Designing an antibody Fv against a DUF952 protein

The starting design is an antibody Fv, with a heavy chain (HC) and a light chain (LC), set against helices and strands of a DUF952 domain-containing protein from Flavobacteriaceae.

Target sequence: MVLYEYMRLSDPQQWNELCNNGQIITHFASIDCKYSLYGLHKFIVEVELCITTDKIIGKKPFVETHAMEKYLGNFNIN

Starting design: VH: QITLKESGPTLVKPTQTLTLTCTFSGFDLSEPFEQVSWIRQPPGKALEWLALINGGDSKYNNPSLKSRLTVTKDTSKNQVVLTMTNMDPVDTATYYCARLHQGSSRFYWGQGTLVTVSS VL: DIQMTQSPSSLSTSVGDRVTITCRASQGISNFLAWYQQKPGKAPKLLIYEASTLESGVASRFSGSGSGTDFTFTISSLQPEDVATYFCQQAYSNRLTFGQGTKLEIK

Co-folded model of the target and the binder:
Amino acid sequence: MVLYEYMRLSDPQQWNELCNNGQIITHFASIDCKYSLYGLHKFIVEVELCITTDKIIGKKPFVETHAMEKYLGNFNIN
Amino acid sequence: QITLKESGPTLVKPTQTLTLTCTFSGFDLSEPFEQVSWIRQPPGKALEWLALINGGDSKYNNPSLKSRLTVTKDTSKNQVVLTMTNMDPVDTATYYCARLHQGSSRFYWGQGTLVTVSS
Amino acid sequence: DIQMTQSPSSLSTSVGDRVTITCRASQGISNFLAWYQQKPGKAPKLLIYEASTLESGVASRFSGSGSGTDFTFTISSLQPEDVATYFCQQAYSNRLTFGQGTKLEIK
Repeated sequence: MVLYEYMRLSDPQQWNELCNNGQIITHFASIDCKYSLYGLHKFIVEVELCITTDKIIGKKPFVETHAMEKYLGNFNIN
Repeated sequence: QITLKESGPTLVKPTQTLTLTCTFSGFDLSEPFEQVSWIRQPPGKALEWLALINGGDSKYNNPSLKSRLTVTKDTSKNQVVLTMTNMDPVDTATYYCARLHQGSSRFYWGQGTLVTVSS
Repeated sequence: DIQMTQSPSSLSTSVGDRVTITCRASQGISNFLAWYQQKPGKAPKLLIYEASTLESGVASRFSGSGSGTDFTFTISSLQPEDVATYFCQQAYSNRLTFGQGTKLEIK
């Protein structure tokens, strides 16, 4: 499945695909934001979480871009 | 805040079907990233993962027990039910339910319930 | 599924000694590994997550290291209350797998 096929799925279908086939890359947290980054097929899904409740705020599927800049300070090869 | 508690029979005869209920609070198993697993531990032995069910109703059973296991959920009651058929004395173990949140990688255990299988 | 191989299976040592337990994954799991302590008749207690991060309220004598496939758990100075079984768990896949456990005893 490629990115544009994923983006055509309904929102529940997108979550199901991510929860079942996504591979955790890293968790990122600061004072005011919390993100989890997932590899999915050949693209990335960034999930934003409420820092106090862990409730899902949203998700952004993308290919490697400048959207990764917030992770560069904490994103290490592990 | 997050709690899980296993309930069901503590003694089962060989060939009978075991039904265990996990009642939980502090999360909603209809939400993405929420996952409940069943895990068992025979006395003095290693933990063995049995099955999981997630917020999207996907289910996965341990392949070595696949035909014996059924997992279901009732999100309105905050319950997950494990059914295991054809019980044998080797299935004597402490049975746990546990919650994983995939977004935080946090894992929470129930207290466990010992199920003894004997005549 | 990701197999977790733990060694040693048992260990007997003296109070104050350094204890080292290892865990190997059958594939790379980055740093998504947890270490648990389990006393008889009790549910497992989380000590370390993400390979090296100490859980809140856990004594500083416990530590973890490693990434990829090879992981190490250390007790810097064994205390009498540390008698338990210790095991690793991978948190890389939602299909959970566990090390076989290391039974730790005092001579």

All structures and outcomes here come from computation, not from an assay. Numbering is sequential along each chain, with no antibody scheme, and binder residues carry HC or LC.

In CDR-H1, HC Phe33 nestles among target Trp15, Leu18, Cys19, Tyr38, Val47 and Ile56. CDR-H2 hydrogen-bonds to target Asn20, and CDR-H3 to target Cys19, His27, Ser36 and Tyr38. Alongside, LC Phe32 and LC Tyr92 cover the target strand from Gln23 to Ile25. Each round makes one swap in the template, the best design so far.

With HC Q102F, affinity for the target will probably fall sharply. HC Gln102 hydrogen-bonds to the backbone of target Cys19 and, through its own backbone, to target Tyr38. The variant cannot be placed reliably on the target, perhaps because the ring is bulkier than the amide and lacks its polar groups.

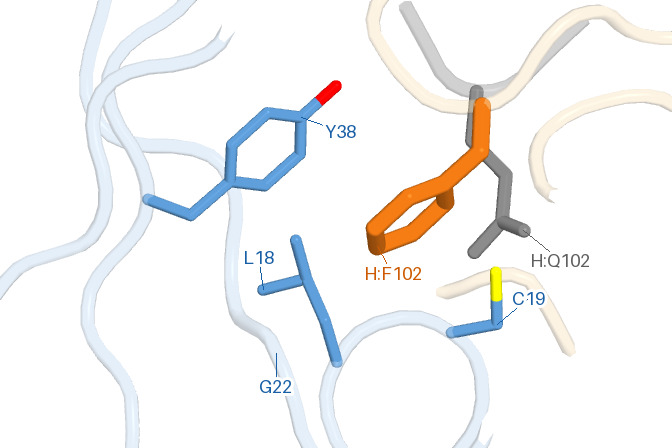
HC Q102F, with the old side chain in gray, the new in orange, and target Leu18, Cys19 and Tyr38 in blue. Each close-up shows one of several predicted models, with close polar atoms joined by dashes; the text counts only contacts that most of the models share.

The predicted consequence of HC G56F is weakened binding. HC Gly56, in CDR-H2, only grazes target Asn16. Phenylalanine yields no dependable arrangement of the complex, and its ring may be too large to sit beside this helix.

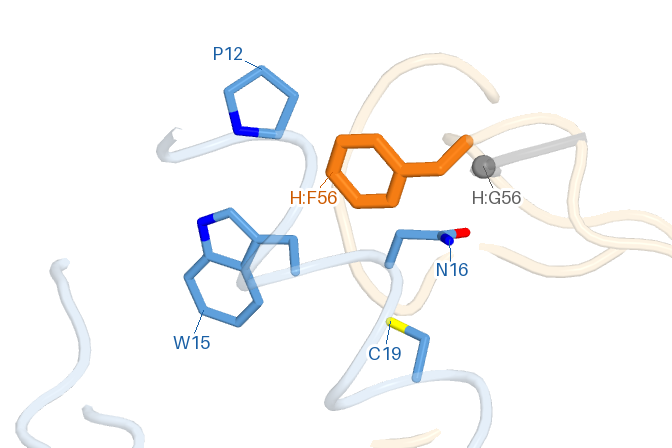
HC G56F beside target Trp15, Asn16 and Cys19.

When HC Y60L enters the template, modelled binding is weakened. HC Tyr60 makes only glancing contact with target Asn20, and the leucine variant's position is uncertain. So faint a contact does not explain the loss.

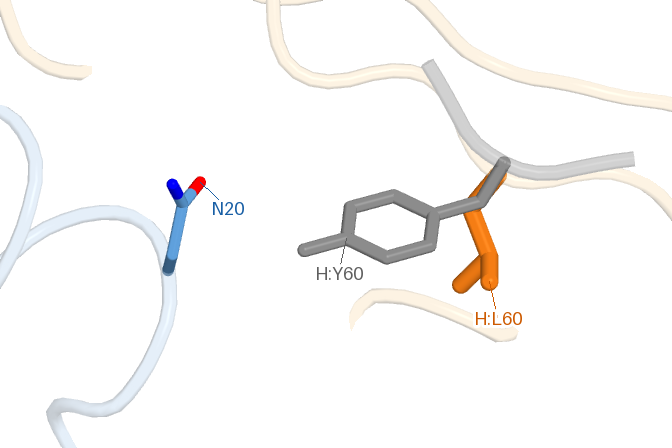
HC Y60L near target Asn20.

The HC S105A variant is predicted to bind far less tightly than the template. HC Ser105 hydrogen-bonds to target His27, while alanine leaves the complex without a trustworthy structure. Only a hydroxyl is removed, which suggests that this bond matters.

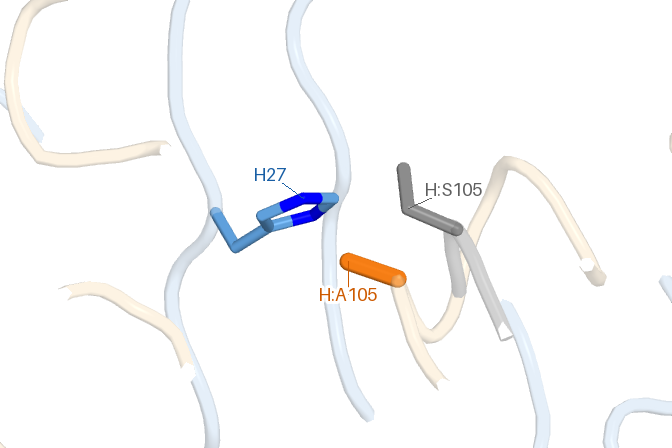
HC S105A next to target His27.

Taken alone, HC S58R may well loosen predicted binding. HC Ser58 hydrogen-bonds to target Asn20, and no clear binding arrangement emerges with arginine. A long, charged side chain plausibly fits poorly where a short hydroxyl already reaches its partner.

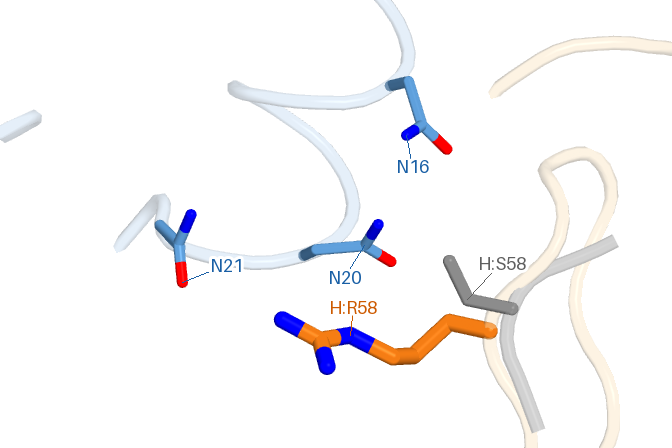
HC S58R with target Asn16, Asn20 and Asn21.

The HC G56V variant shows improved computed binding. Where glycine merely brushes target Asn16, valine rests against target Trp15, Asn16 and Cys19. Elsewhere, HC Tyr60 gains a hydrogen bond to target Asn20, and HC His101 settles against target Leu49. Together with the phenylalanine round, this suggests room for a compact hydrophobic group but not a large ring. The variant becomes the template.

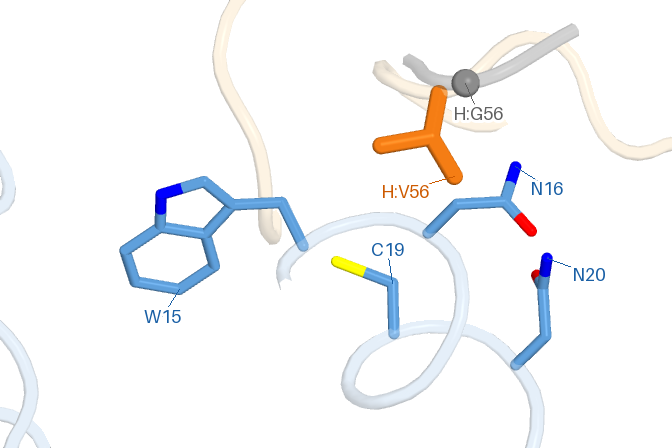
HC G56V beside target Trp15, Asn16, Cys19 and Asn20.

With LC Y92F, affinity is expected to stay about the same. Either residue in this CDR-L3 position lies against target Gln23 and bonds to it through the binder's backbone, so the hydroxyl appears dispensable. The template keeps its tyrosine.

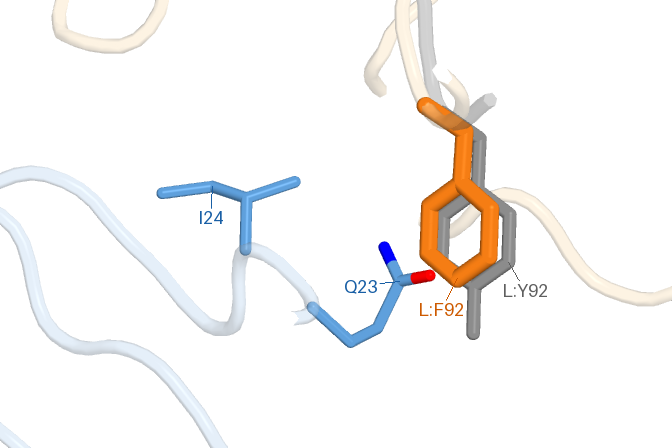
LC Y92F alongside target Gln23 and Ile24.

The predicted consequence of HC F33Y is greatly weakened binding. HC Phe33 occupies the largely hydrophobic patch around target Trp15, Leu18 and Val47. The tyrosine variant has no reliable placement, possibly because its hydroxyl would be crowded, or buried without a partner to replace water.

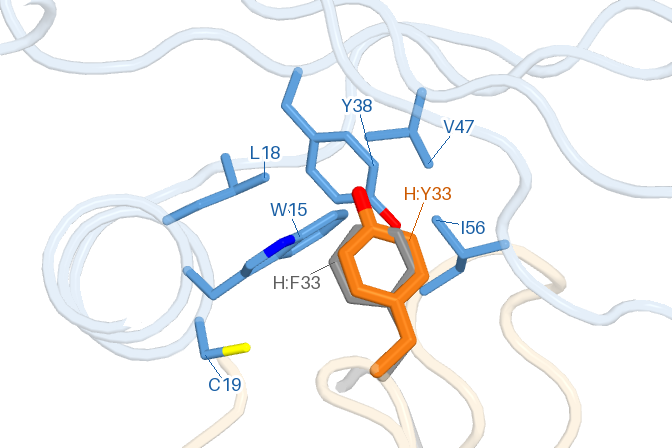
HC F33Y among target Trp15, Leu18, Cys19, Tyr38, Val47 and Ile56.

When HC G103V is introduced, modelled binding is much weaker. The backbone of HC Gly103 hydrogen-bonds to target His27 and Ser36. Valine keeps the His27 bond and adds packing against target Tyr38 and Leu49, but gives up Ser36. The new packing apparently cannot pay for a disturbed backbone.

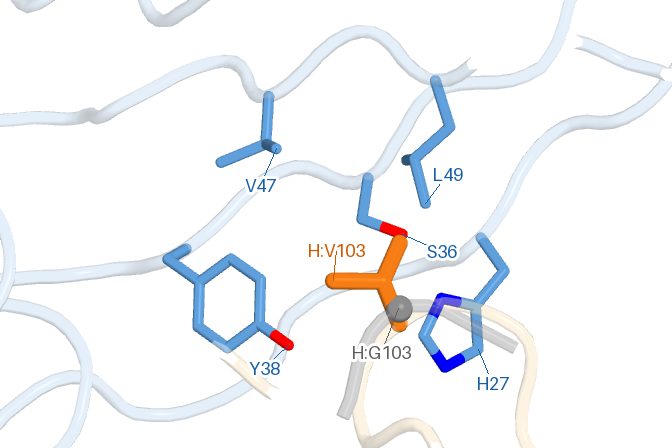
HC G103V with target His27, Ser36, Tyr38 and Leu49.

The HC Q102Y variant is expected to bind far less tightly than the template. Glutamine's bonds to target Cys19 and Tyr38 give way to a complex too uncertain to interpret. As with phenylalanine, a rigid ring seems unsuited to this site, even with a polar tip.

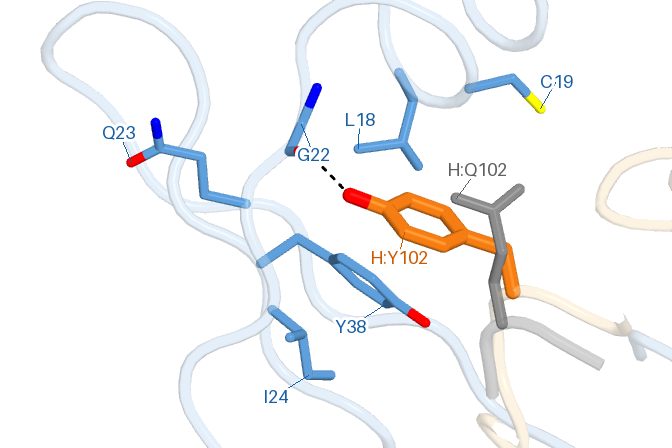
HC Q102Y near target Cys19, Gln23, Ile24 and Tyr38.

On its own, HC G103L may well make predicted binding far weaker. Leucine gives no credible structure in which to check glycine's backbone bonds to target His27 and Ser36. Like valine, it may push the loop out of its bonding geometry.

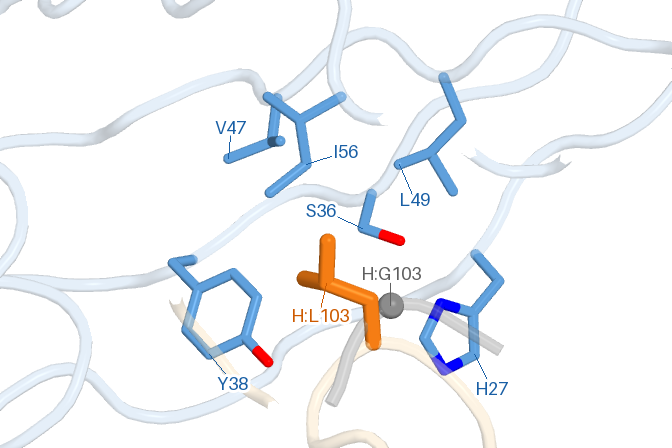
HC G103L with target His27, Ser36, Tyr38, Val47 and Leu49.

The HC H101Y variant shows reduced computed binding. In the template, HC His101 lies against target Leu49 and Asp54 and hydrogen-bonds to the latter's backbone. Tyrosine only skims these residues and target Ile56, while HC Asn54 loses its bond to target Asn20. The larger ring probably cannot reproduce histidine's fit, and histidine stays.

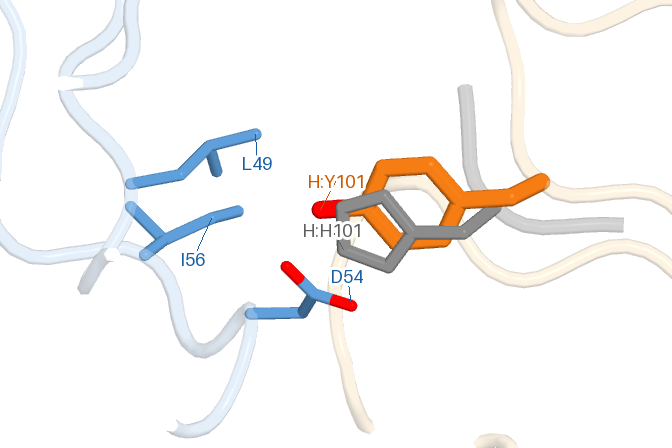
HC H101Y beside target Leu49, Asp54 and Ile56.

With HC G103P, affinity is predicted to rise sharply. Proline retains glycine's backbone bonds to target His27 and Ser36 and adds packing against target Tyr38 and Leu49. Valine reaches the same surface but loses Ser36, so proline's advantage may be a ring that holds the backbone in a suitable shape.

The neighbours adjust too. HC Gln102 gains packing with target Ile24 and Tyr38 and a side-chain hydrogen bond to Tyr38. HC Pro32, HC Phe33 and HC Val56 lose their packing with target Ile56, Val47 and Trp15, respectively. This variant becomes the template.

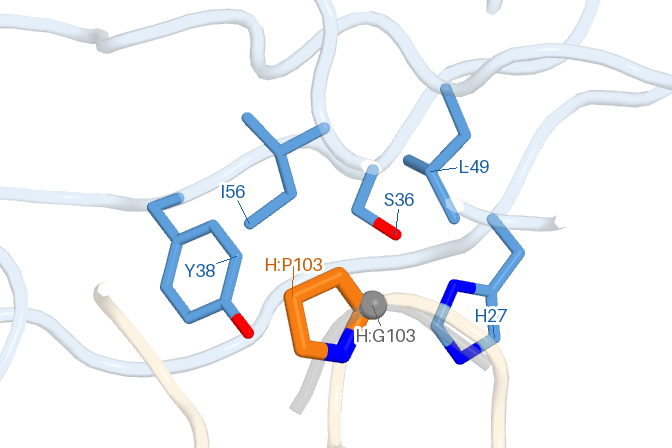
HC G103P with target His27, Ser36, Tyr38 and Leu49.

The expected consequence of HC R106D is essentially preserved binding. HC Arg106 hardly reaches target Asp54, and aspartate puts a like charge near it. Any repulsion seems to cost little, perhaps because water screens it. The template keeps arginine.

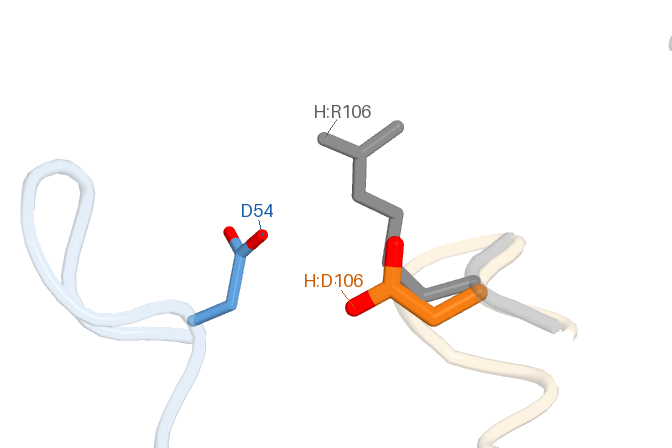
HC R106D near target Asp54.

When HC F33W enters the template, predicted binding is weakened. Tryptophan keeps phenylalanine's contacts with target Trp15 and Ile56 but loses Leu18, Cys19 and Tyr38. HC Val56 also loses its packing with target Cys19, and HC Gln102 leaves target Ile24 and trades its side-chain bond to target Tyr38 for a backbone one. HC Pro103 gains contact with target Ile56, but overall the larger ring seems to sit less well. Phenylalanine stays.

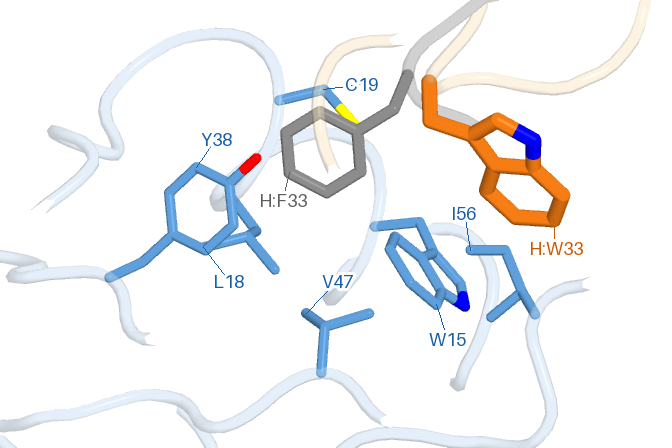
HC F33W among target Trp15, Leu18, Cys19, Tyr38 and Ile56.

The best design carries HC G56V and HC G103P. It is predicted to bind far better than the start, with moderate confidence in its modelled interface.

Final design: VH: QITLKESGPTLVKPTQTLTLTCTFSGFDLSEPFEQVSWIRQPPGKALEWLALINGVDSKYNNPSLKSRLTVTKDTSKNQVVLTMTNMDPVDTATYYCARLHQPSSRFYWGQGTLVTVSS VL: DIQMTQSPSSLSTSVGDRVTITCRASQGISNFLAWYQQKPGKAPKLLIYEASTLESGVASRFSGSGSGTDFTFTISSLQPEDVATYFCQQAYSNRLTFGQGTKLEIK

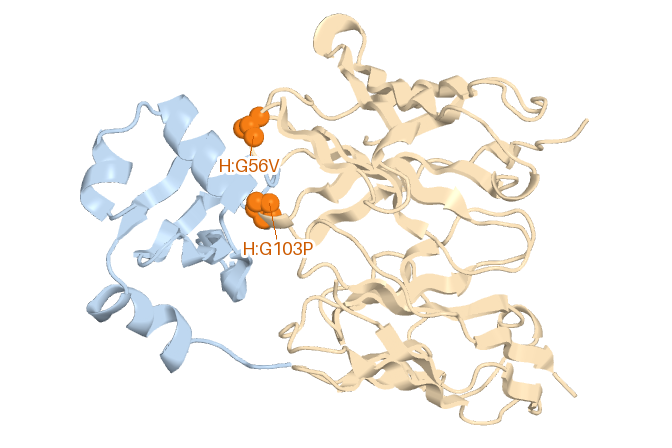
The final complex, with the target pale blue, the binder pale orange, and the HC G56V and HC G103P side chains as orange spheres.

Against this target, the predictions favor closely sized hydrophobic groups: phenylalanine at HC 33 in the patch around target Trp15 and Leu18, valine at HC 56 against target Asn16 and Cys19, and proline at HC 103, which meets target Tyr38 and Leu49 while preserving backbone bonds to target His27 and Ser36.

They also favor keeping the polar partners: HC Gln102 for target Tyr38, HC Ser105 for target His27, and HC Ser58, with the untested HC Asn54, for target Asn20. HC Tyr60 and HC His101 fare better than the replacements tried, although neither is a main contact in the final model. LC aromatics cover the target strand from Gln23 to His27, with tyrosine or phenylalanine acceptable at LC 92, and HC 106 tolerates charge reversal.

The predictions argue against enlarging HC Phe33, placing aromatic rings at HC 56 or 102, using valine or leucine at HC 103, putting arginine at HC 58, and removing the hydroxyl at HC 105. Added packing appears to help where it leaves the CDR-H3 bonds to target His27 and Ser36 intact.